Engineer: What does the target surface look like where the binder sits?

Analyst: It is a helical face of the Stress-response A/B barrel domain-containing protein from Talaromyces, with greasy side chains set among charged ones. The binder is an 88-residue minibinder, and its third and fourth helices, with the loop between them, cover that face.

Engineer: Here are the two chains we start from.
Target sequence: MSVTHCLFLKFKPDSEVSREVKAKTYLDLLGLKENCRHPDTGKPYMLSIKGGMDNSVEEGGSKGMTHGFVMEFASVEDRNYYIHEDPHHLRLEDQIRAIMEDGVAVDFTPTIFYDWASKDDNGTKINGSKANGKK
Starting binder sequence: GKSTQEIISEISKKLKEKMKNAKNIEEIKKLLEEAVKELEKELGEKIPEDIVDKEIKTFLDFVEEHGMKVISSDMLYVVLDLMVADLQ

Predicted structure:
Amino acid sequence: MSVTHCLFLKFKPDSEVSREVKAKTYLDLLGLKENCRHPDTGKPYMLSIKGGMDNSVEEGGSKGMTHGFVMEFASVEDRNYYIHEDPHHLRLEDQIRAIMEDGVAVDFTPTIFYDWASKDDNGTKINGSKANGKK
Amino acid sequence: GKSTQEIISEISKKLKEKMKNAKNIEEIKKLLEEAVKELEKELGEKIPEDIVDKEIKTFLDFVEEHGMKVISSDMLYVVLDLMVADLQ
């Protein structure tokens, strides 16, 4: 099952972190598509990355985030390797944390809106997600 | 009239296509220099030579570190946009 990884960041202002330093980080992020590779095969596994500056028009909708980045992976396994093991990601995460004020990540598999593990065959909520009306 | 963003986007895409045939960093440099001249022509403004030289060097250092396969049209947009960010 594919995974879409959404990362929204609030970078520090230009008065604290130069445009050049932030631009280097944008290049590093965009470069992940080529640089993230399976160690066994040497083949790239990130299907796509897109990013840009917030230009939302809904008042307060961005919650102060300045930039968005959206990455696509063919499988949960590829996304898990990216997050936990890929050295290009791990180094870039440290770099980003040094120049950001805030961030939020949301991951989803397209078309999956329900967590069926939170529901038994009779519609009763199960141990993993008792009592809520979420999702 | 095209906006600055539209001009940069078009030049970045053309530049990426030309770079597919580049064999080394020197060819990447020449193509980027040509794209900057095209950008100046489309904007009707000169970009200070020290800014152009600095940003080209920074990008070539990035490409040298990561290899020419890393180059995308989105990266070229970022670099060209940075060059014009302070035009007054």

Analyst: On the target, Ala23, Tyr26, Leu27 and Leu30 supply the greasy part. Arg19, Glu20, Lys24, Asp28 and Glu34 supply charge, with Gly31 and Asn35 near the loop. Every structure and ranking we discuss is a model's prediction; none of it comes from an experiment.

Engineer: Start in the binder's loop, where Val70 lies against target Gly31 and Glu34. What does V70R do?

Analyst: It is predicted to be damaging, and the mutant ranks far worse than the starting design, which stays the best design so far. Arg70 keeps Glu34 but loses Gly31, while binder Phe62 lets go of Lys24 and Asp28. Probably a long, charged side chain suits this small contact poorly, even with an acid nearby.

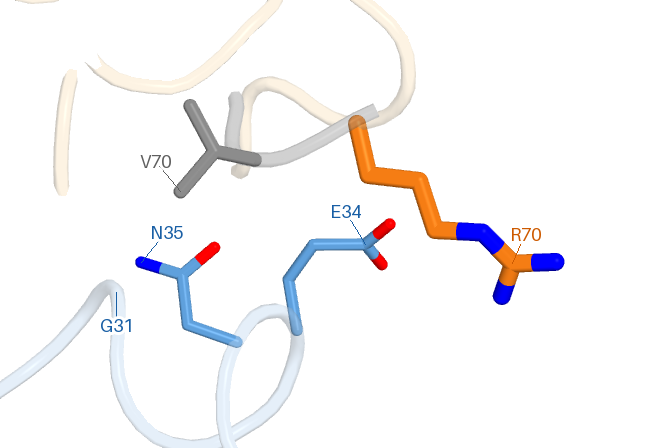
V70R on the binder, with target residues Gly31, Glu34 and Asn35; the old side chain is gray, the new one orange and the target's residues blue. Dashes in these pictures mark polar contacts in a single prediction; some don't hold up in repeat predictions, and the text doesn't count them.

Engineer: Next is K69S+M75I. Lys69 is in the loop beside target Glu34, and Met75 is on helix 4 against Leu27 and Leu30.

Analyst: The pair ranks far worse, so neither edit is kept. Ser69 gains a hydrogen bond to Glu34, and Ile75 still touches both leucines. Elsewhere, though, Phe62 loses Lys24 and Asp28, and Asp74 loses Leu30. Those losses may matter more than the new polar contacts, but the two edits can't be separated.

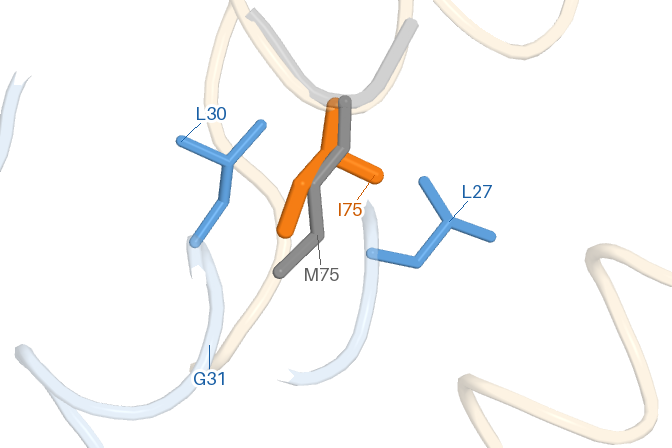
M75I on the binder, with target residues Leu27, Leu30 and Gly31.

Engineer: Lys54 on helix 3 forms a salt bridge with target Glu20. What about K54Y?

Analyst: This edit is predicted to be tolerated: it ranks about level with the best design so far, which is left unchanged. Tyr54 gives up the salt bridge but lies against Glu20, and Val79 loses Leu27. Contact from the larger aromatic side chain may roughly offset the lost charge pairing.

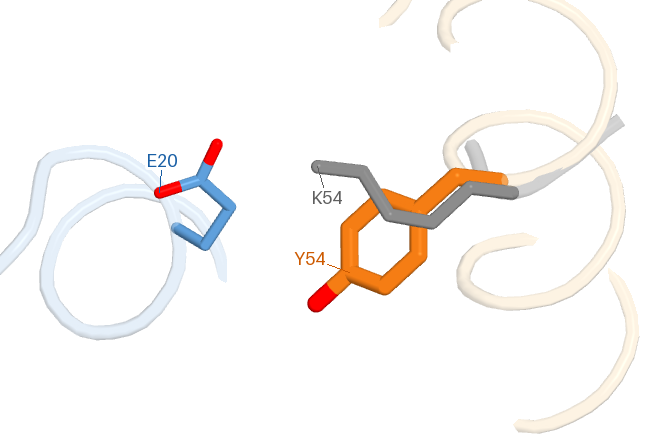
K54Y on the binder, with target residue Glu20.

Engineer: Now L82A. Leu82 on helix 4 covers target Arg19 and Glu20.

Analyst: A predicted loss, so Leu82 stays. Ala82 has no steady contact with the target, and Asp74 and Val78 also lose their hold on Leu30 and Ala23. Alanine is probably too short to fill the space here.

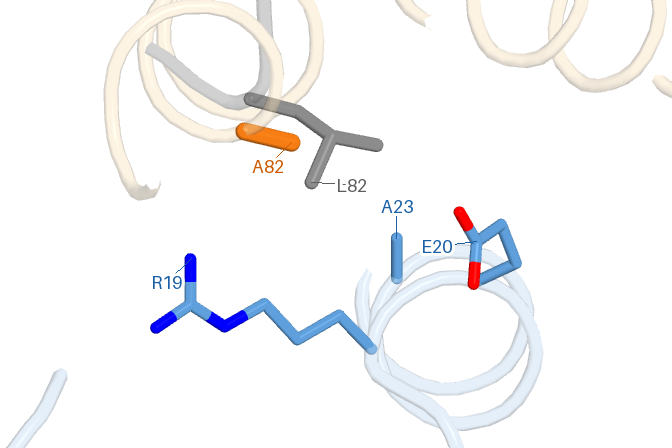
L82A on the binder, with target residues Arg19, Glu20 and Ala23.

Engineer: Try F59K+D74Q. Phe59 on helix 3 only grazes target Leu27, while Asp74 on helix 4 rests on Leu30.

Analyst: This mutant ranks far worse and is dropped. The model places neither new side chain with confidence, so the contacts offer little explanation. Replacing a greasy phenylalanine with a charged lysine is a plausible cause, but the share due to each edit is unknown.

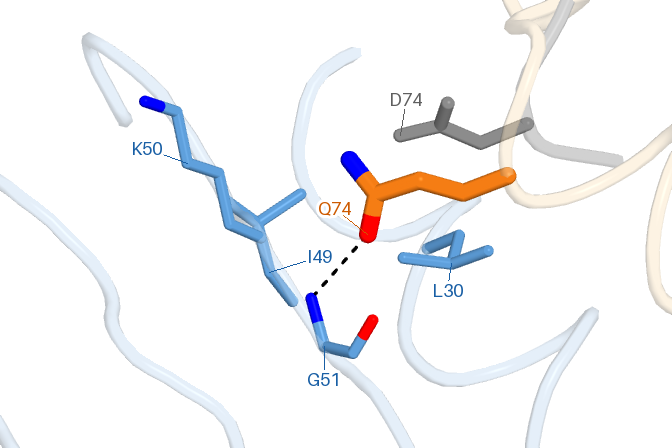
D74Q on the binder, with target residues Leu30, Ile49, Lys50 and Gly51.

Engineer: L39F+D86A pairs a helix 2 position that has no steady target contact with Asp86 on helix 4, which forms a salt bridge with target Arg19.

Analyst: It ranks worse, and the best design so far stands. Phe39 is as remote from the target as Leu39 was. Ala86 loses the salt bridge; the backbone of neighbouring Ala85 picks up a hydrogen bond to Arg19, while Val79 loses Leu27. The missing charge pair is a likely contributor, though L39F may also play a part.

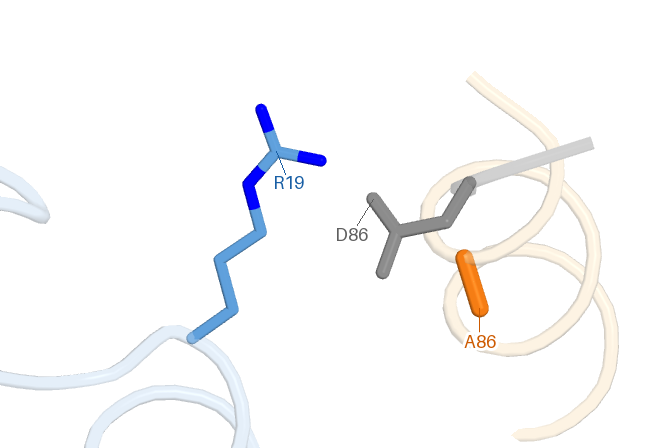
D86A on the binder, with target residue Arg19.

Engineer: Val78 on helix 4 sits against target Ala23, Tyr26 and Leu27. What happens with V78R?

Analyst: It is predicted to be harmful, with a large drop in rank, so valine remains. The model gives Arg78 no dependable position. The likely problem is a long, charged side chain in place of a compact greasy one among mostly greasy neighbours.

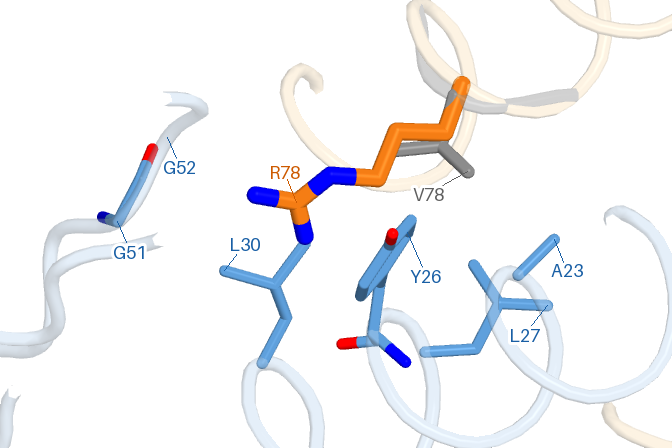
V78R on the binder, laid onto the earlier design's pose, with target residues Ala23, Tyr26, Leu27, Leu30, Gly51 and Gly52.

Engineer: Next, K69E+A85G. The first reverses the loop charge near target Glu34; the second is on helix 4, where Ala85 just brushes Arg19.

Analyst: Together they are a predicted loss and are not adopted. Glu69 still lies against Glu34, now acid against acid, and Asp86 comes close to Glu20, another pair of like charges. Gly85 gains a backbone hydrogen bond to Arg19. Repulsion is a reasonable suspect, but the pair doesn't isolate it.

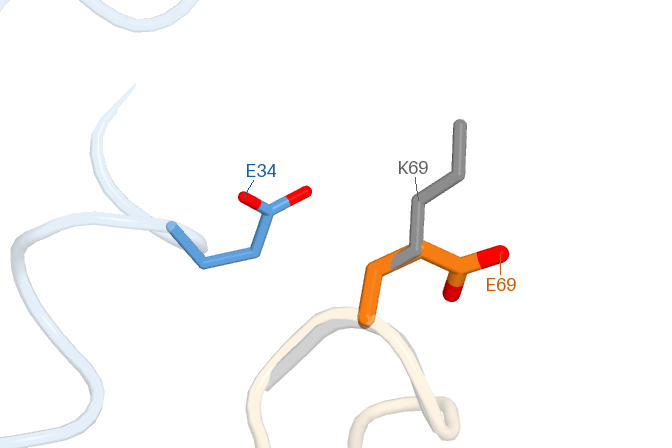
K69E on the binder, with target residue Glu34.

Engineer: And K69Y+V70S, two neighbours in the loop?

Analyst: The mutant ranks far worse, leaving the best design so far in place. Tyr69 still rests on Glu34, but Ser70 keeps only Glu34 and loses Gly31. His66 gains contact with Asn35, while Phe62 again loses Lys24 and Asp28. Serine is smaller and more polar than valine, which may weaken the loop's contact, although K69Y could share the blame.

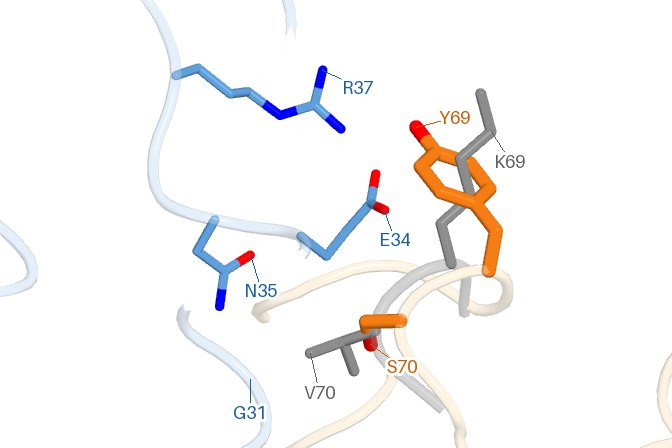
V70S and K69Y on the binder, with target residues Gly31, Glu34, Asn35 and Arg37.

Engineer: K69N+D74Y puts a shorter polar residue in the loop and an aromatic one on helix 4.

Analyst: The pair is predicted to be damaging, by a wide margin, and goes no further. Tyr74 actually gains: it keeps Leu30, adds Lys50 and makes a hydrogen bond to the backbone of Gly51. Thr58 and Glu65 also gain contacts. Against that, Asn69 only skims Glu34, Val70 loses Gly31, and Val78 loses Ala23 and Tyr26. The gains evidently don't compensate, and the contacts alone don't settle why.

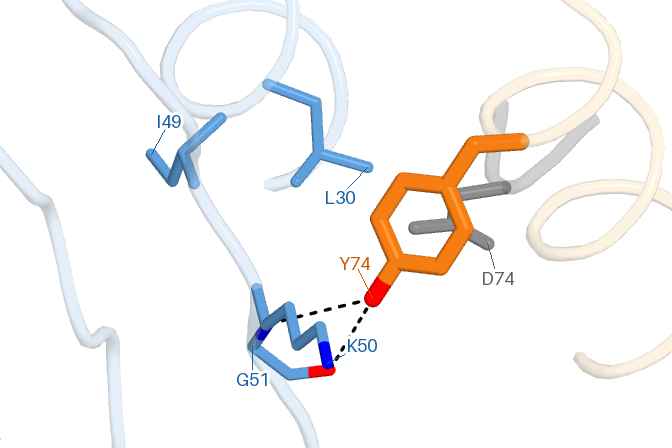
D74Y on the binder, with target residues Leu30, Ile49, Lys50 and Gly51.

Engineer: Thr58 on helix 3 has no steady target contact in the best design so far. What does T58V do?

Analyst: It is predicted to be advantageous: the mutant ranks better and becomes the best design so far. Val58 now rests on Glu20, as does Glu55, and Glu65 forms a salt bridge with Lys24 while sitting near the like charge of Asp28. Some helix 4 contacts are lost, from Asp74, Val78 and Leu82. Valine's more hydrophobic side chain probably suits this close-packed spot better than threonine's.

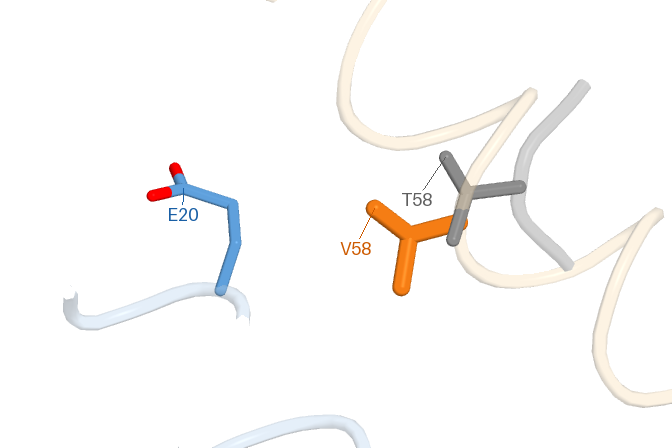
T58V on the binder, with target residue Glu20.

Engineer: With Val58 carried forward, consider K54R+E65N. Lys54 pairs with Glu20, and Glu65 with Lys24.

Analyst: A large predicted loss; both original residues stay. Arg54 keeps the salt bridge but loses its broader contact with Glu20. Asn65 makes no steady target contact, so the salt bridge to Lys24 goes, along with the nearby like charge of Asp28. Val58 also leaves Glu20, while Leu82 regains it. Losing the Glu65 charge pair is a plausible cause, not a proven one.

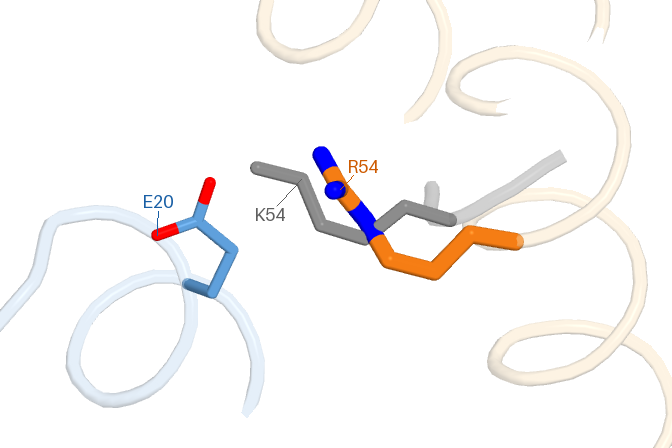
K54R on the binder, with target residue Glu20.

Engineer: K54A+D86G changes both residues that form salt bridges at Glu20 and Arg19.

Analyst: It ranks far worse, and the edits are discarded. Ala54 loses Glu20 entirely, and Gly86 merely grazes Arg19. Ala85 offers a backbone hydrogen bond to Arg19, but two salt bridges are gone. That double loss of charge pairing fits the result, without showing which matters more.

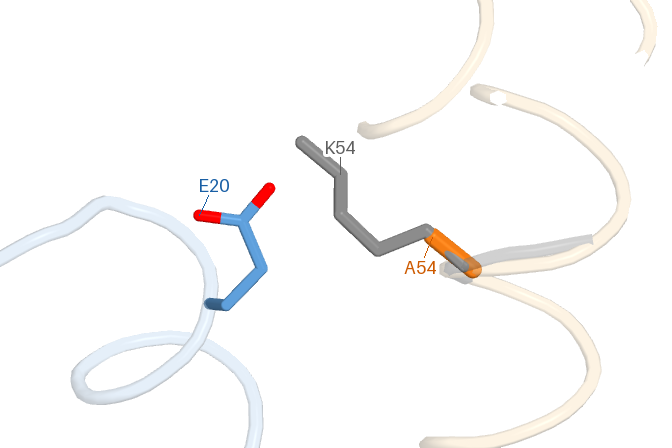
K54A on the binder, with target residue Glu20.

Engineer: What about V58N+K69Y, which puts a polar residue at the position just changed to valine?

Analyst: Predicted to be harmful, and strongly so; Val58 and Lys69 are retained. Asn58 has only slight contact with Glu20, and Tyr69 touches Glu34 as lightly as Lys69 does here. Val78 loses Tyr26 and Val79 loses Leu27. Asparagine's polarity may be the problem at 58, but K69Y came with it.

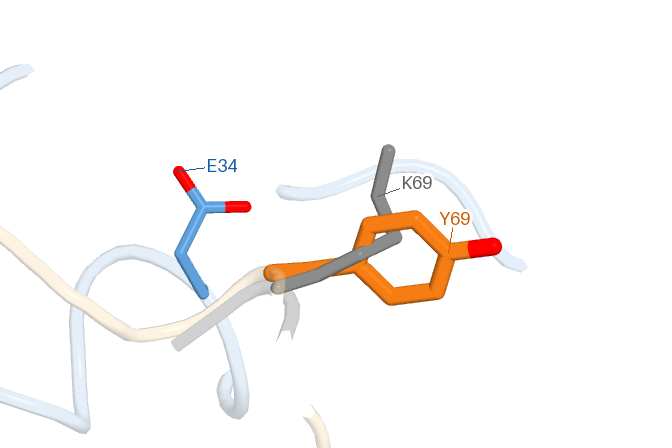
K69Y on the binder, with target residue Glu34.

Engineer: Return to Val78, now against Tyr26 and Leu27. Is V78W any different from the arginine tried earlier?

Analyst: No, it also ranks far worse, and valine stays. Trp78 can't be placed with confidence either. Tryptophan is greasy but much bulkier, so size alone may be enough to rule it out, as charge and length may for arginine.

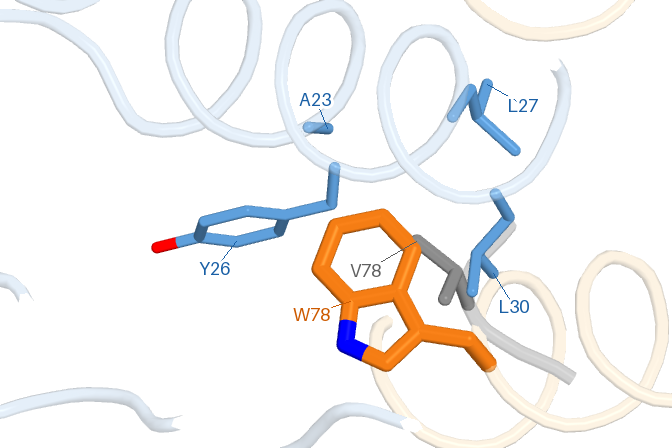
V78W on the binder, with target residues Ala23, Tyr26, Leu27 and Leu30.

Engineer: K14E+M75A joins a helix 1 position away from the target with Met75, which lies against Leu27 and Leu30.

Analyst: This one ranks better, and both edits are carried forward. Residue 14 has no steady target contact before or after. Ala75 now just skims the two leucines, while Val58 adds Lys24. The contacts don't clearly explain the gain, and it can't be assigned to either edit.

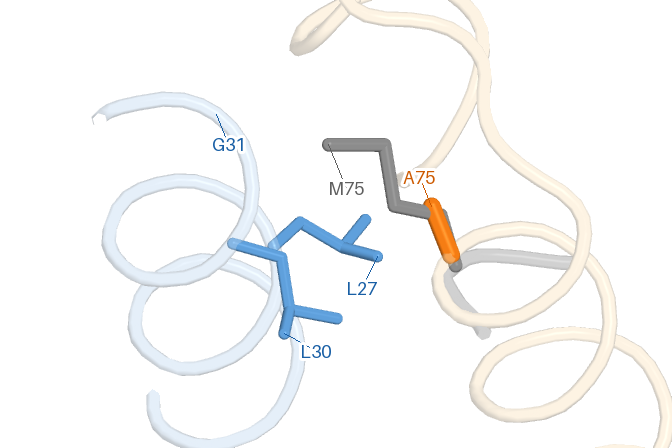
M75A on the binder, with target residues Leu27, Leu30 and Gly31.

Engineer: Now E55F+L82F. Glu55 on helix 3 sits beside Glu20, a like charge, and Leu82 on helix 4 touches Arg19.

Analyst: The double edit is a predicted gain and becomes the best design so far. Phe55 reaches Arg19, Glu20 and Ala23, while Phe82 covers Arg19, Ala23 and Tyr26. Val58 adds Ala23, though Val79 loses Leu27. Larger aromatic surface and one fewer acid near Glu20 probably help, but the edits' shares are unresolved.

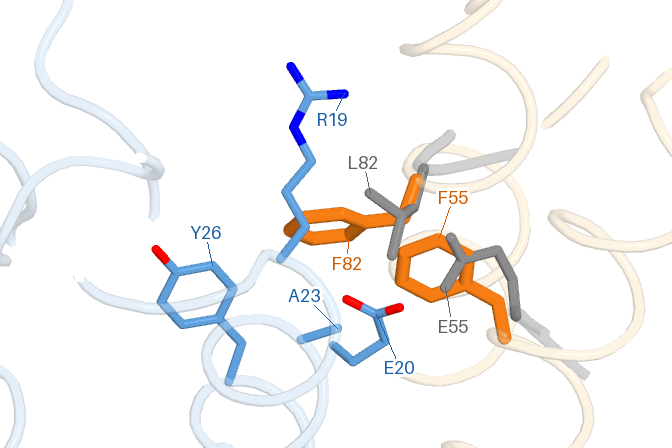
L82F and E55F on the binder, with target residues Arg19, Glu20, Ala23 and Tyr26.

Engineer: So which design ends up on top?

Analyst: That last mutant is the overall best, predicted to rank far better than the start. It carries T58V, K14E, M75A, E55F and L82F.
Final binder sequence: GKSTQEIISEISKELKEKMKNAKNIEEIKKLLEEAVKELEKELGEKIPEDIVDKFIKVFLDFVEEHGMKVISSDALYVVLDFMVADLQ

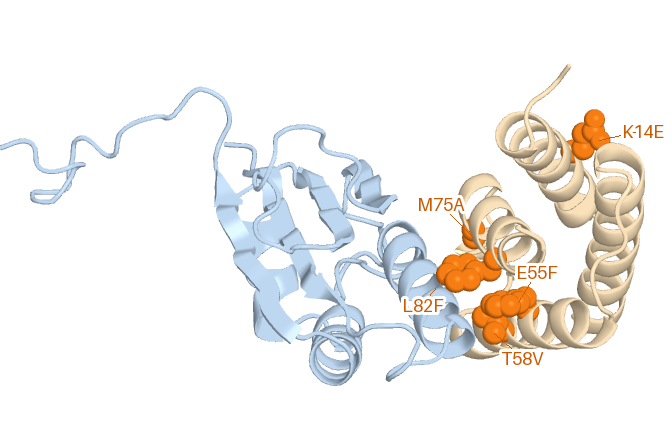
The whole final complex, with the target pale blue, the binder pale orange and the side chains that differ from the start shown as orange spheres.

Engineer: What does this target want from a binder?

Analyst: The predictions favor a greasy centre held by matched charges. On helix 3, position 58 favors valine over threonine, and Phe62 spans Lys24, Leu27, Asp28 and Gly31. On helix 4, position 78 needs a compact greasy residue: both arginine and tryptophan fail there. Position 82 needs bulk, since alanine ranks worse; phenylalanine does well there, though only tested alongside phenylalanine at 55.

Around that centre, the model favors keeping Lys54 opposite Glu20, Glu65 opposite Lys24 and Asp86 opposite Arg19. Tyrosine is tolerated at 54 in the starting design; the other losses at these three positions all come from paired edits, so the evidence is softer.

In the loop, keep Val70, because arginine is clearly disfavored and serine looks poor in a pair. Keep Lys69 too, with more doubt: every change there ranks worse, but never on its own. His66, which bonds to Asp28 and Asn35 in the final design, is untested.

Avoid long charged side chains at 70 and 78, and be wary of extra acids near Glu20 and Glu34. Nor does more contact always mean a better rank: Tyr74 gains contacts in a losing pair, while Ala75 gives them up in a winning one.